User: The target is a JAB domain-containing protein from Pseudomonadota.

Target sequence: MMSFQLAAKQHALEQAPKESCGIVVNDEYYPCLNIADTPEDNFSIHPKDFLRARSKGKLQYIVHSHPLGQPVSEPDIIACKNTKIKWYIYLNTTDEWLIINP

Starting nanobody, numbered sequentially: QVQLQESGGGLVQAGGSLRLSCAASGSLIRNLVVDWDRQAPGKQRELVATILDDGDAEYADSVKGRFTISRDNAKNTVYLQMNSLKPEDTAVYYCNAIRSLIAKDMAIYWGQGTQVTVSS

Modelled complex:
């Protein structure tokens, strides 16, 4: 398990039952505030957290969690394609990672 | 579908100036957060300047006072004016834009890059 996955898992466990979200920049995970209206089943990355993290280097991955172990959703697949970068999803209930390629 | 086209790169002597352009199509530039980042050979990519949708600008410490980011809504273009250029500014410069950071609607667009070479 890569070091960013360990940090992202810790963030996901801390935020449950809300979805955690963050980004990987230069191989490091940066947690971001989830400002979605219904954060238990959606995420919206706080813009200032996103920009602060992105200022550290190359944005590599979008990361979020599914606290109830929900499978990859069609909206996640579409969004990943639109961003053209890989997404990592942590499943709290099974301690597994799902990966979406753009 | 938003597309970004960078231009304005080239070879310049130290102390000189260049203006990079990032022209958008498929969306209005005023609705986007636009940034420039750069990557020099063998170095990590770094954020250089950002212009927010409200017009506020932010800069990396290494370029403050020398670079200015601006937006021309009529031309649907963001500019990076680079003055007092140094050899360490040599890099590929990328224009990128953010329309939405909401999961269902996330929209981030990546430029192709323009080379800037500053000779001593």
């Amino acid at each position: 398990m890569m070091s960013f996955q360990l940090a992202a898992k810790q963030h996901a466990l801390e935020q449950a039952p809300k979805e955690s979200c963050g980004i990987v920049v230069n191989d490091e995970y940066y947690p971001c505030l989830n400002i979605a209206d219904t954060p238990e089943d959606n995420f919206s990355i706080h813009p200032k957290d996103f920009l602060r993290a992105r200022s550290k280097g190359k944005l590599q991955y979008i990361v979020h969690s599914h606290p109830l172990g929900q499978p990859v959703s069609e909206p996640d697949i579409i969004a990943c394609k639109n961003t053209k970068i890989k997404w990592y999803i942590y499943l709290n209930t099974t301690d597994e990672w799902l990966i979406i390629n753009p | 579908q938003v597309q970004l086209q960078e231009s304005g790169g080239g070879l310049v002597q130290a102390g000189g100036s260049l203006r990079l352009s990032c022209a958008a199509s498929g969306s209005l530039i005023r609705n986007l957060v636009v940034d420039w980042d750069r990557q020099a050979p063998g170095k990590q990519r770094e954020l250089v300047a950002t212009i927010l949708d409200d017009g506020d600008a932010e800069y990396a410490d290494s370029v403050k006072g020398r670079f200015t980011i601006s937006r021309d809504n009529a031309k649907n273009t963001v500019y990076l004016q680079m003055n007092s250029l140094k050899p360490e500014d040599t890099a590929v410069y990328y224009c990128n834009a953010i329309r939405s950071l909401i999961a269902k609607d996330m929209a981030i667009y990546w430029g192709q890059g323009t080379q800037v070479t500053v000779s001593s």

Reply: Every structure and binding effect here is computed rather than measured, from a model's judgment of the interface.

User: Do p.Leu52Met and p.Leu101Thr together improve binding?

Reply: No, predicted binding is far worse. In the parent sequence, CDR2's Leu52 grazes target Leu51, while CDR3's Leu101 nestles against target Ile45, Pro47 and Phe50 and shares a backbone hydrogen bond with Ile45. Smaller, polar threonine may suit that greasy patch poorly, but the candidate cannot be placed reliably, and neither substitution is isolated.

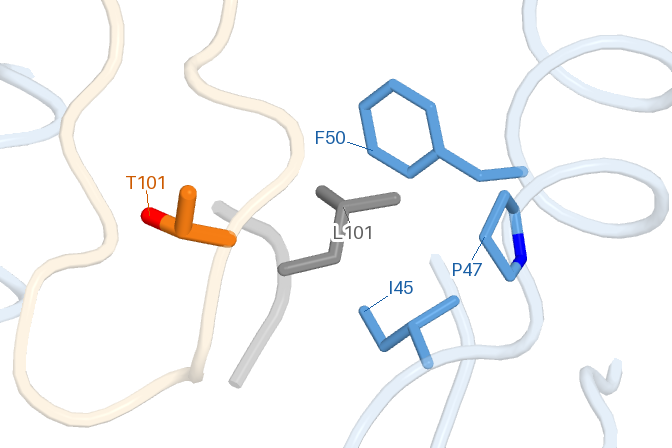
Substitution p.Leu101Thr overlaid on the parent's pose, with the old side chain gray, the new orange, and target Ile45, Pro47 and Phe50 blue. In every panel, a dashed line is a polar contact in that particular model; the text counts only contacts that most of the models share.

User: Suppose p.Leu101Asp is present. Is the binder poorer?

Reply: Yes, much poorer in the prediction, with no dependable pose. Replacing leucine with a charge probably costs the hydrophobic fit against target Ile45, Pro47 and Phe50.

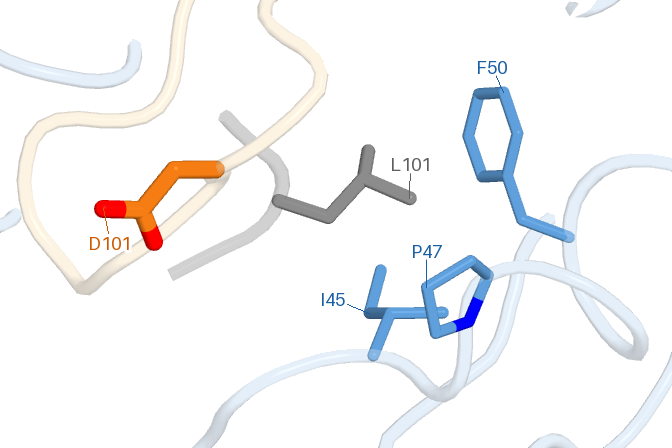
Substitution p.Leu101Asp overlaid on the parent's pose, by target Ile45, Pro47 and Phe50.

User: What is p.Ile108Lys likely to do?

Reply: Likely diminish binding sharply. CDR3's Ile108 rests against target Phe50 and Thr83. The candidate has no trustworthy pose, but a long, charged side chain may be hard to bury there.

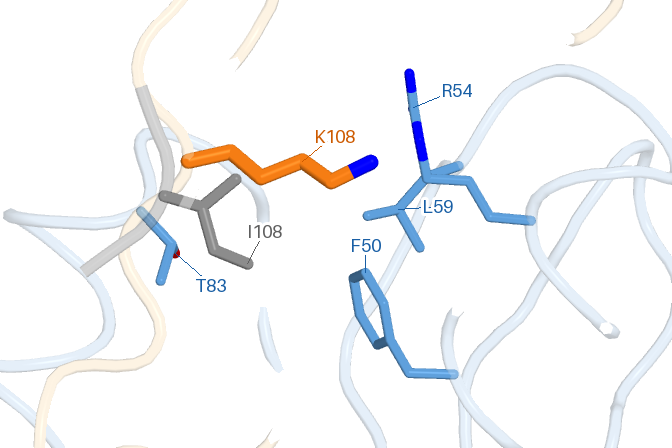
Substitution p.Ile108Lys overlaid on the parent's pose, near target Phe50, Arg54, Leu59 and Thr83.

User: Does p.Ile108Ser make a better or worse binder?

Reply: Neither; predicted binding stays comparable. Serine loses target Phe50 but keeps Thr83, hydrogen bonding to its backbone, while its own backbone bonds to target Asn82 and Lys84. Binder Met106 loses target Phe43 and Trp87, so gains and losses may cancel. The parent sequence stays.

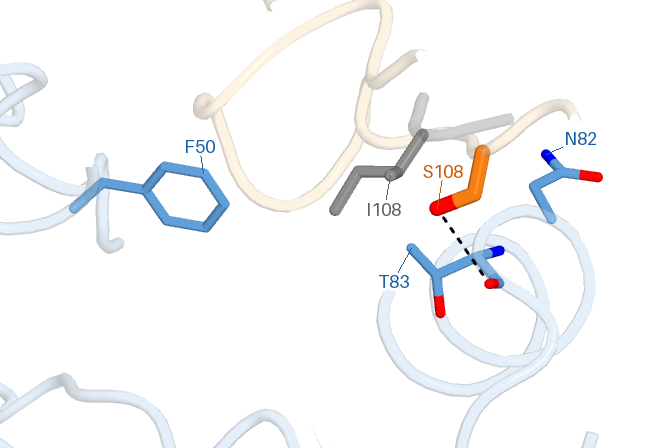
Substitution p.Ile108Ser beside target Phe50, Asn82 and Thr83.

User: Do p.Lys104Tyr and p.Met106His improve binding?

Reply: No, computed binding falls steeply, leaving no credible pose. In CDR3, Lys104 touches target Asn42, and Met106 fits among target Phe43, Ile62, Thr83 and Trp87. Rigid, polar histidine may suit that mostly hydrophobic pocket badly, though tyrosine could also be responsible.

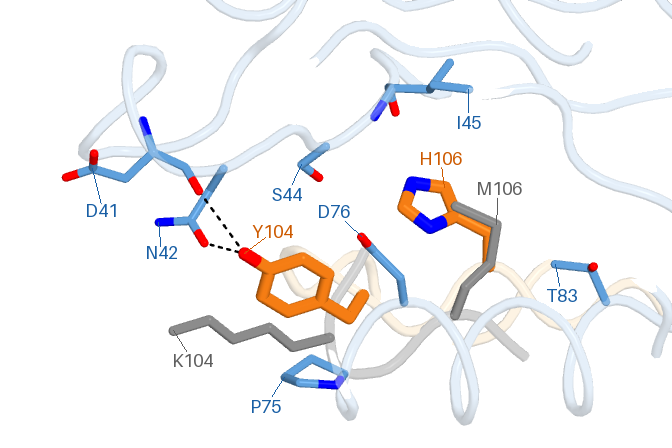
Substitutions p.Lys104Tyr and p.Met106His, with target residues including Asn42, Ile45, Asp76 and Thr83.

User: Suppose we have p.Glu58Gly. Is the binder poorer?

Reply: No, it is predicted to be better, and becomes the parent sequence. CDR2's Glu58 has no stable contact, whereas glycine brushes target Leu51. Binder Leu47, Leu52 and Ala107 gain target Gly57, Pro47 and Asn82 respectively, although binder Met106 loses target Phe43 and other contacts lapse. Removing the side chain may let the binder settle closer.

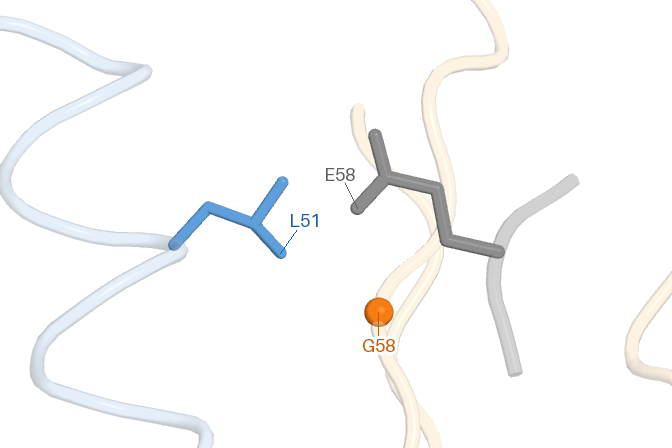
Substitution p.Glu58Gly beside target Leu51.

User: What is p.Asn96Ser likely to do?

Reply: Likely nothing to binding. Neither residue at this CDR3 position steadily contacts the target. Binder Trp110 loses target Thr83 and Lys84, apparently at little cost. The substitution is not kept.

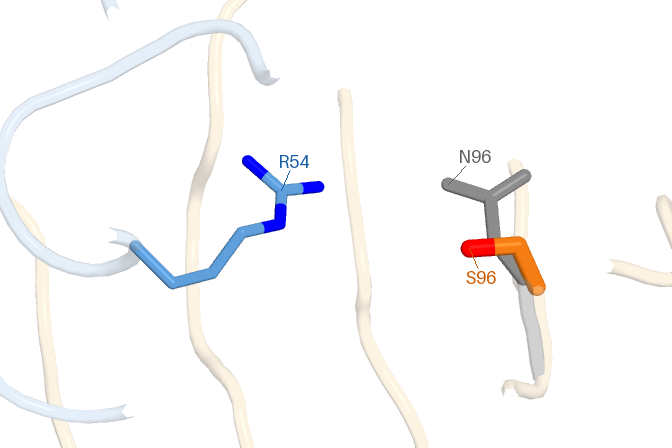
Substitution p.Asn96Ser with target Arg54.

User: Do p.Gly58Asp and p.Leu101Ile make a better or worse binder?

Reply: A far worse one, as modelled. Asp58 loses glycine's touch on target Leu51. Ile101 gives up target Ile45, Pro47 and Phe50 for a backbone hydrogen bond to target Ser44. Leucine's shape may matter as well as its greasiness, but the restored acid at 58 could contribute.

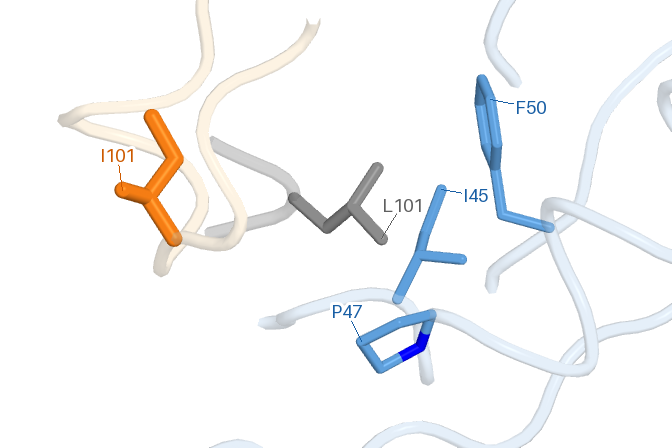
Substitution p.Leu101Ile with target Ile45, Pro47 and Phe50.

User: Does p.Asp35Tyr improve binding?

Reply: No, predicted binding is much worse. CDR1's Asp35 forms a salt bridge with target Arg54; tyrosine instead leans on target Leu51. Binder Arg45 also ends up near that arginine, so attraction probably gives way to repulsion.

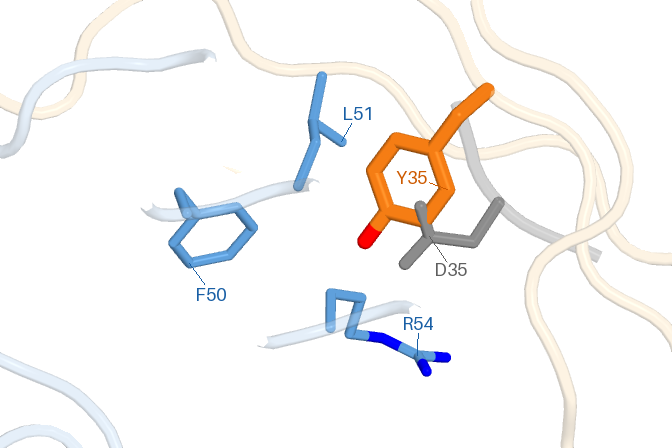
Substitution p.Asp35Tyr with target Phe50, Leu51 and Arg54.

User: Suppose p.Arg99Ala is present. Is the binder poorer?

Reply: No, it is expected to be about as good. CDR3's Arg99 only skims target Asn82, so alanine's lack of contact seems to cost little. The parent sequence stands.

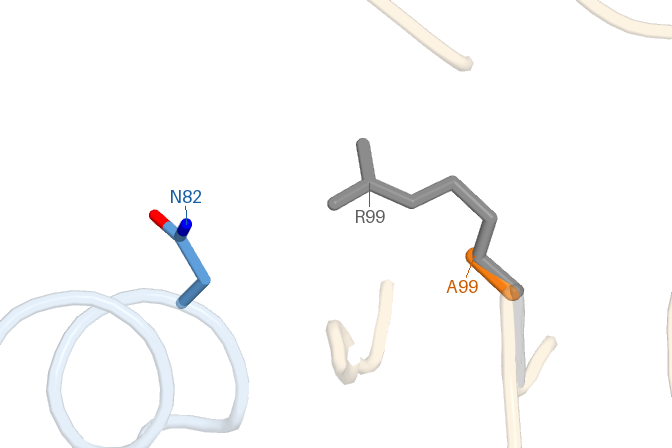
Substitution p.Arg99Ala near target Asn82.

User: What are p.Asp56Val and p.Ile102Tyr likely to do?

Reply: Likely diminish binding. In CDR2, valine removes Asp56's salt bridge with target Lys48. In CDR3, Ile102 grazes target Phe43 and Ser44, whereas tyrosine lies against target Asn42 and Ser44 and hydrogen bonds to Asn42. The lost bridge may outweigh those gains.

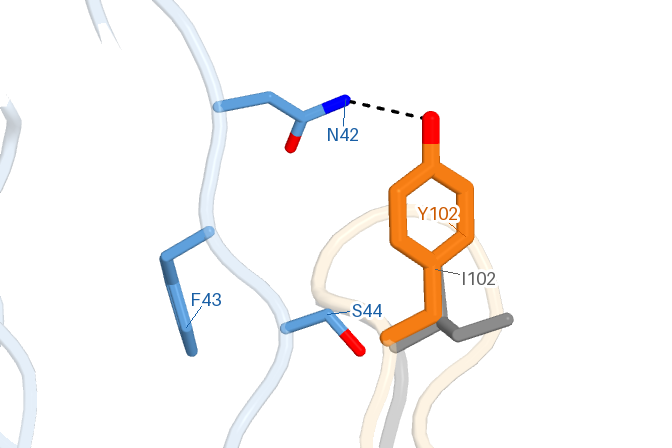
Substitution p.Ile102Tyr with target Asn42, Phe43 and Ser44.

User: Do p.Asn96Tyr and p.Ala107Pro make a better or worse binder?

Reply: A far worse one by prediction, with no reliable placement. Asn96 has no stable contact, while CDR3's Ala107 touches target Asn82. Tyrosine might crowd the loop's base, or proline might distort its backbone; the two cannot be separated.

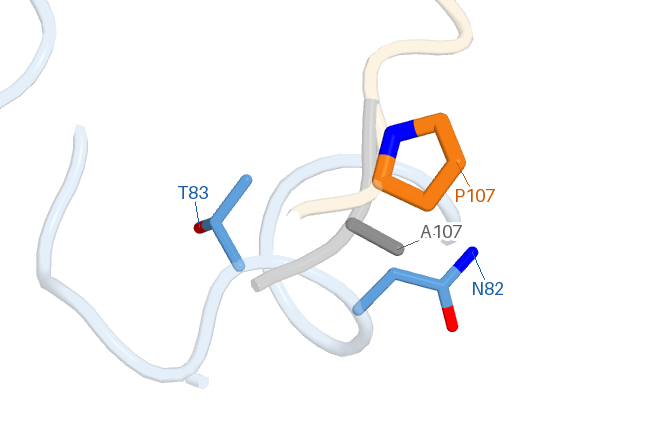
Substitution p.Ala107Pro with target Asn82 and Thr83.

User: Does p.Asp56Tyr improve binding?

Reply: No, modelled binding is worse. Tyrosine trades the salt bridge to target Lys48 for contact with target Leu51. As in the valine candidate, binder Leu47 and Leu52 also lose contacts, suggesting the charge pair helps seat this side of the binder.

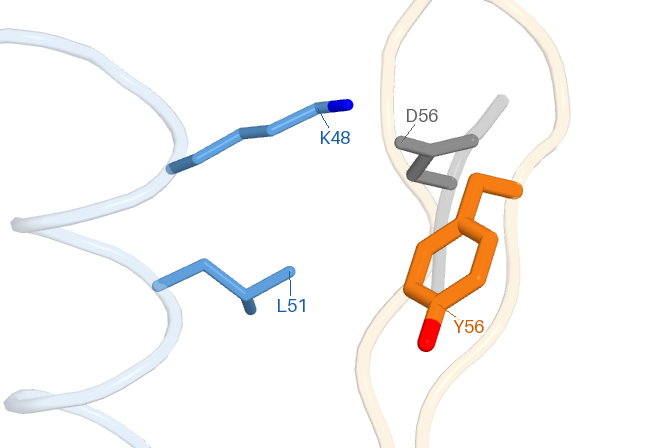
Substitution p.Asp56Tyr with target Lys48 and Leu51.

User: Suppose we have p.Val33Ile. Is the binder poorer?

Reply: No, it is predicted to be better, and is carried forward. Both residues at this CDR1 position only brush target Phe50. The extra carbon may fill a little space, but the contacts do not explain the gain.

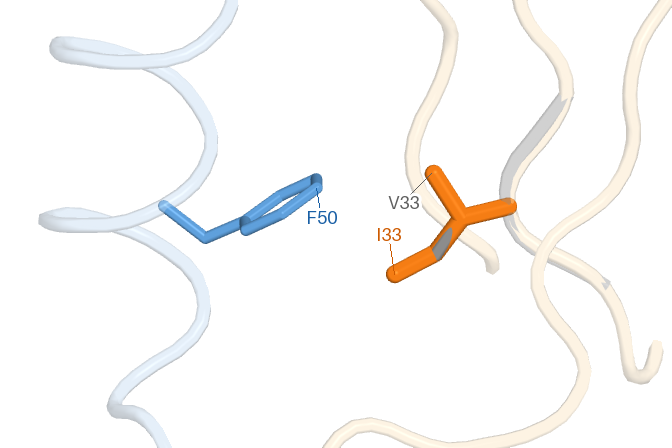
Substitution p.Val33Ile beside target Phe50.

User: What are p.Ala57Asn and p.Gly58His likely to do?

Reply: Likely diminish binding. In CDR2, Asn57 loses alanine's light contact with target Leu51, while His58 presses on target Leu51 and Ser55, which glycine only grazes. Binder Gln44, Leu47 and Leu52 each lose a contact, so the combined bulk may displace the binder.

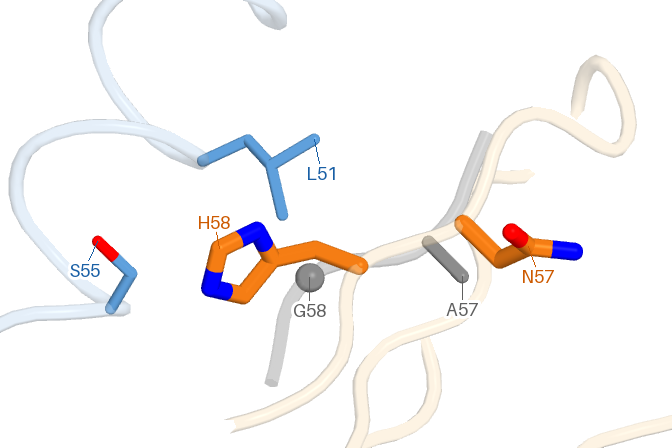
Substitutions p.Ala57Asn and p.Gly58His with target Leu51 and Ser55.

User: Do p.Ile102Tyr and p.Ala103Asn make a better or worse binder?

Reply: A better one in the prediction, so both are kept. Tyr102 sits against target Asn42 and Ser44, improving on isoleucine's glancing contact. Asn103 retains alanine's contact and backbone pairing with target Phe43, adds another hydrogen bond to that backbone, and reaches target Asn42. Binder Met106 regains target Phe43. Polar side chains plausibly suit this loop, though neither substitution earns the credit alone.

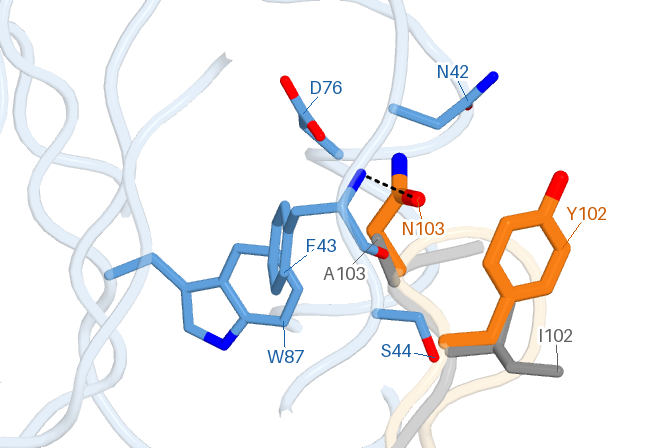
Substitutions p.Ile102Tyr and p.Ala103Asn with target residues including Asn42, Phe43 and Ser44.

User: Which design is best overall?

Reply: That last candidate, carrying p.Val33Ile, p.Glu58Gly, p.Ile102Tyr and p.Ala103Asn. Its interface is confidently modelled, and its predicted binding is far better than the starting nanobody's.

Final sequence: QVQLQESGGGLVQAGGSLRLSCAASGSLIRNLIVDWDRQAPGKQRELVATILDDGDAGYADSVKGRFTISRDNAKNTVYLQMNSLKPEDTAVYYCNAIRSLYNKDMAIYWGQGTQVTVSS

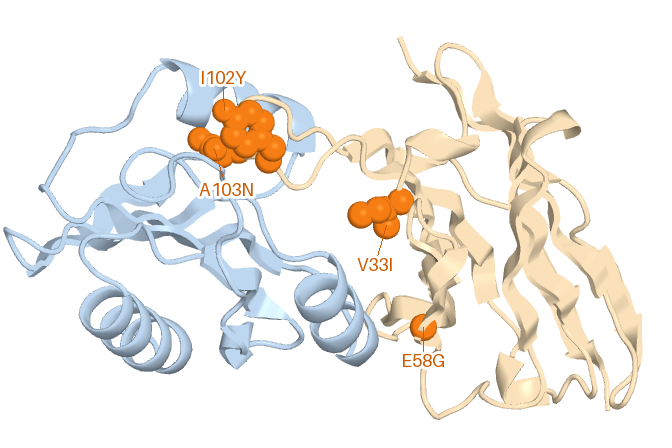
The final complex, with the target pale blue, the binder pale orange and the changed side chains as orange spheres.

User: What does this target want from a binder?

Reply: The predictions favor hydrophobic CDR3 anchors: Leu101 against target Ile45, Pro47 and Phe50, and Met106 among target Phe43, Ile62, Thr83 and Trp87. They favor acids facing the target's basic residues, Asp35 at Arg54 and Asp56 at Lys48; binder Asp37 and Asp54 form further salt bridges there but are untested. They also favor binder Gly58, Ile33, and Tyr102 with Asn103 along the target's Asn42 to Ser44 loop.

Binder positions 96 and 99 tolerate serine and alanine respectively, and 108 accepts isoleucine or serine. The predictions argue against a charge at 101, lysine at 108 and trading either tested salt bridge for bulk. Less certainly, since they come only in pairs, they disfavor threonine or isoleucine at 101, histidine at 106, proline at 107 and larger residues at 57 and 58.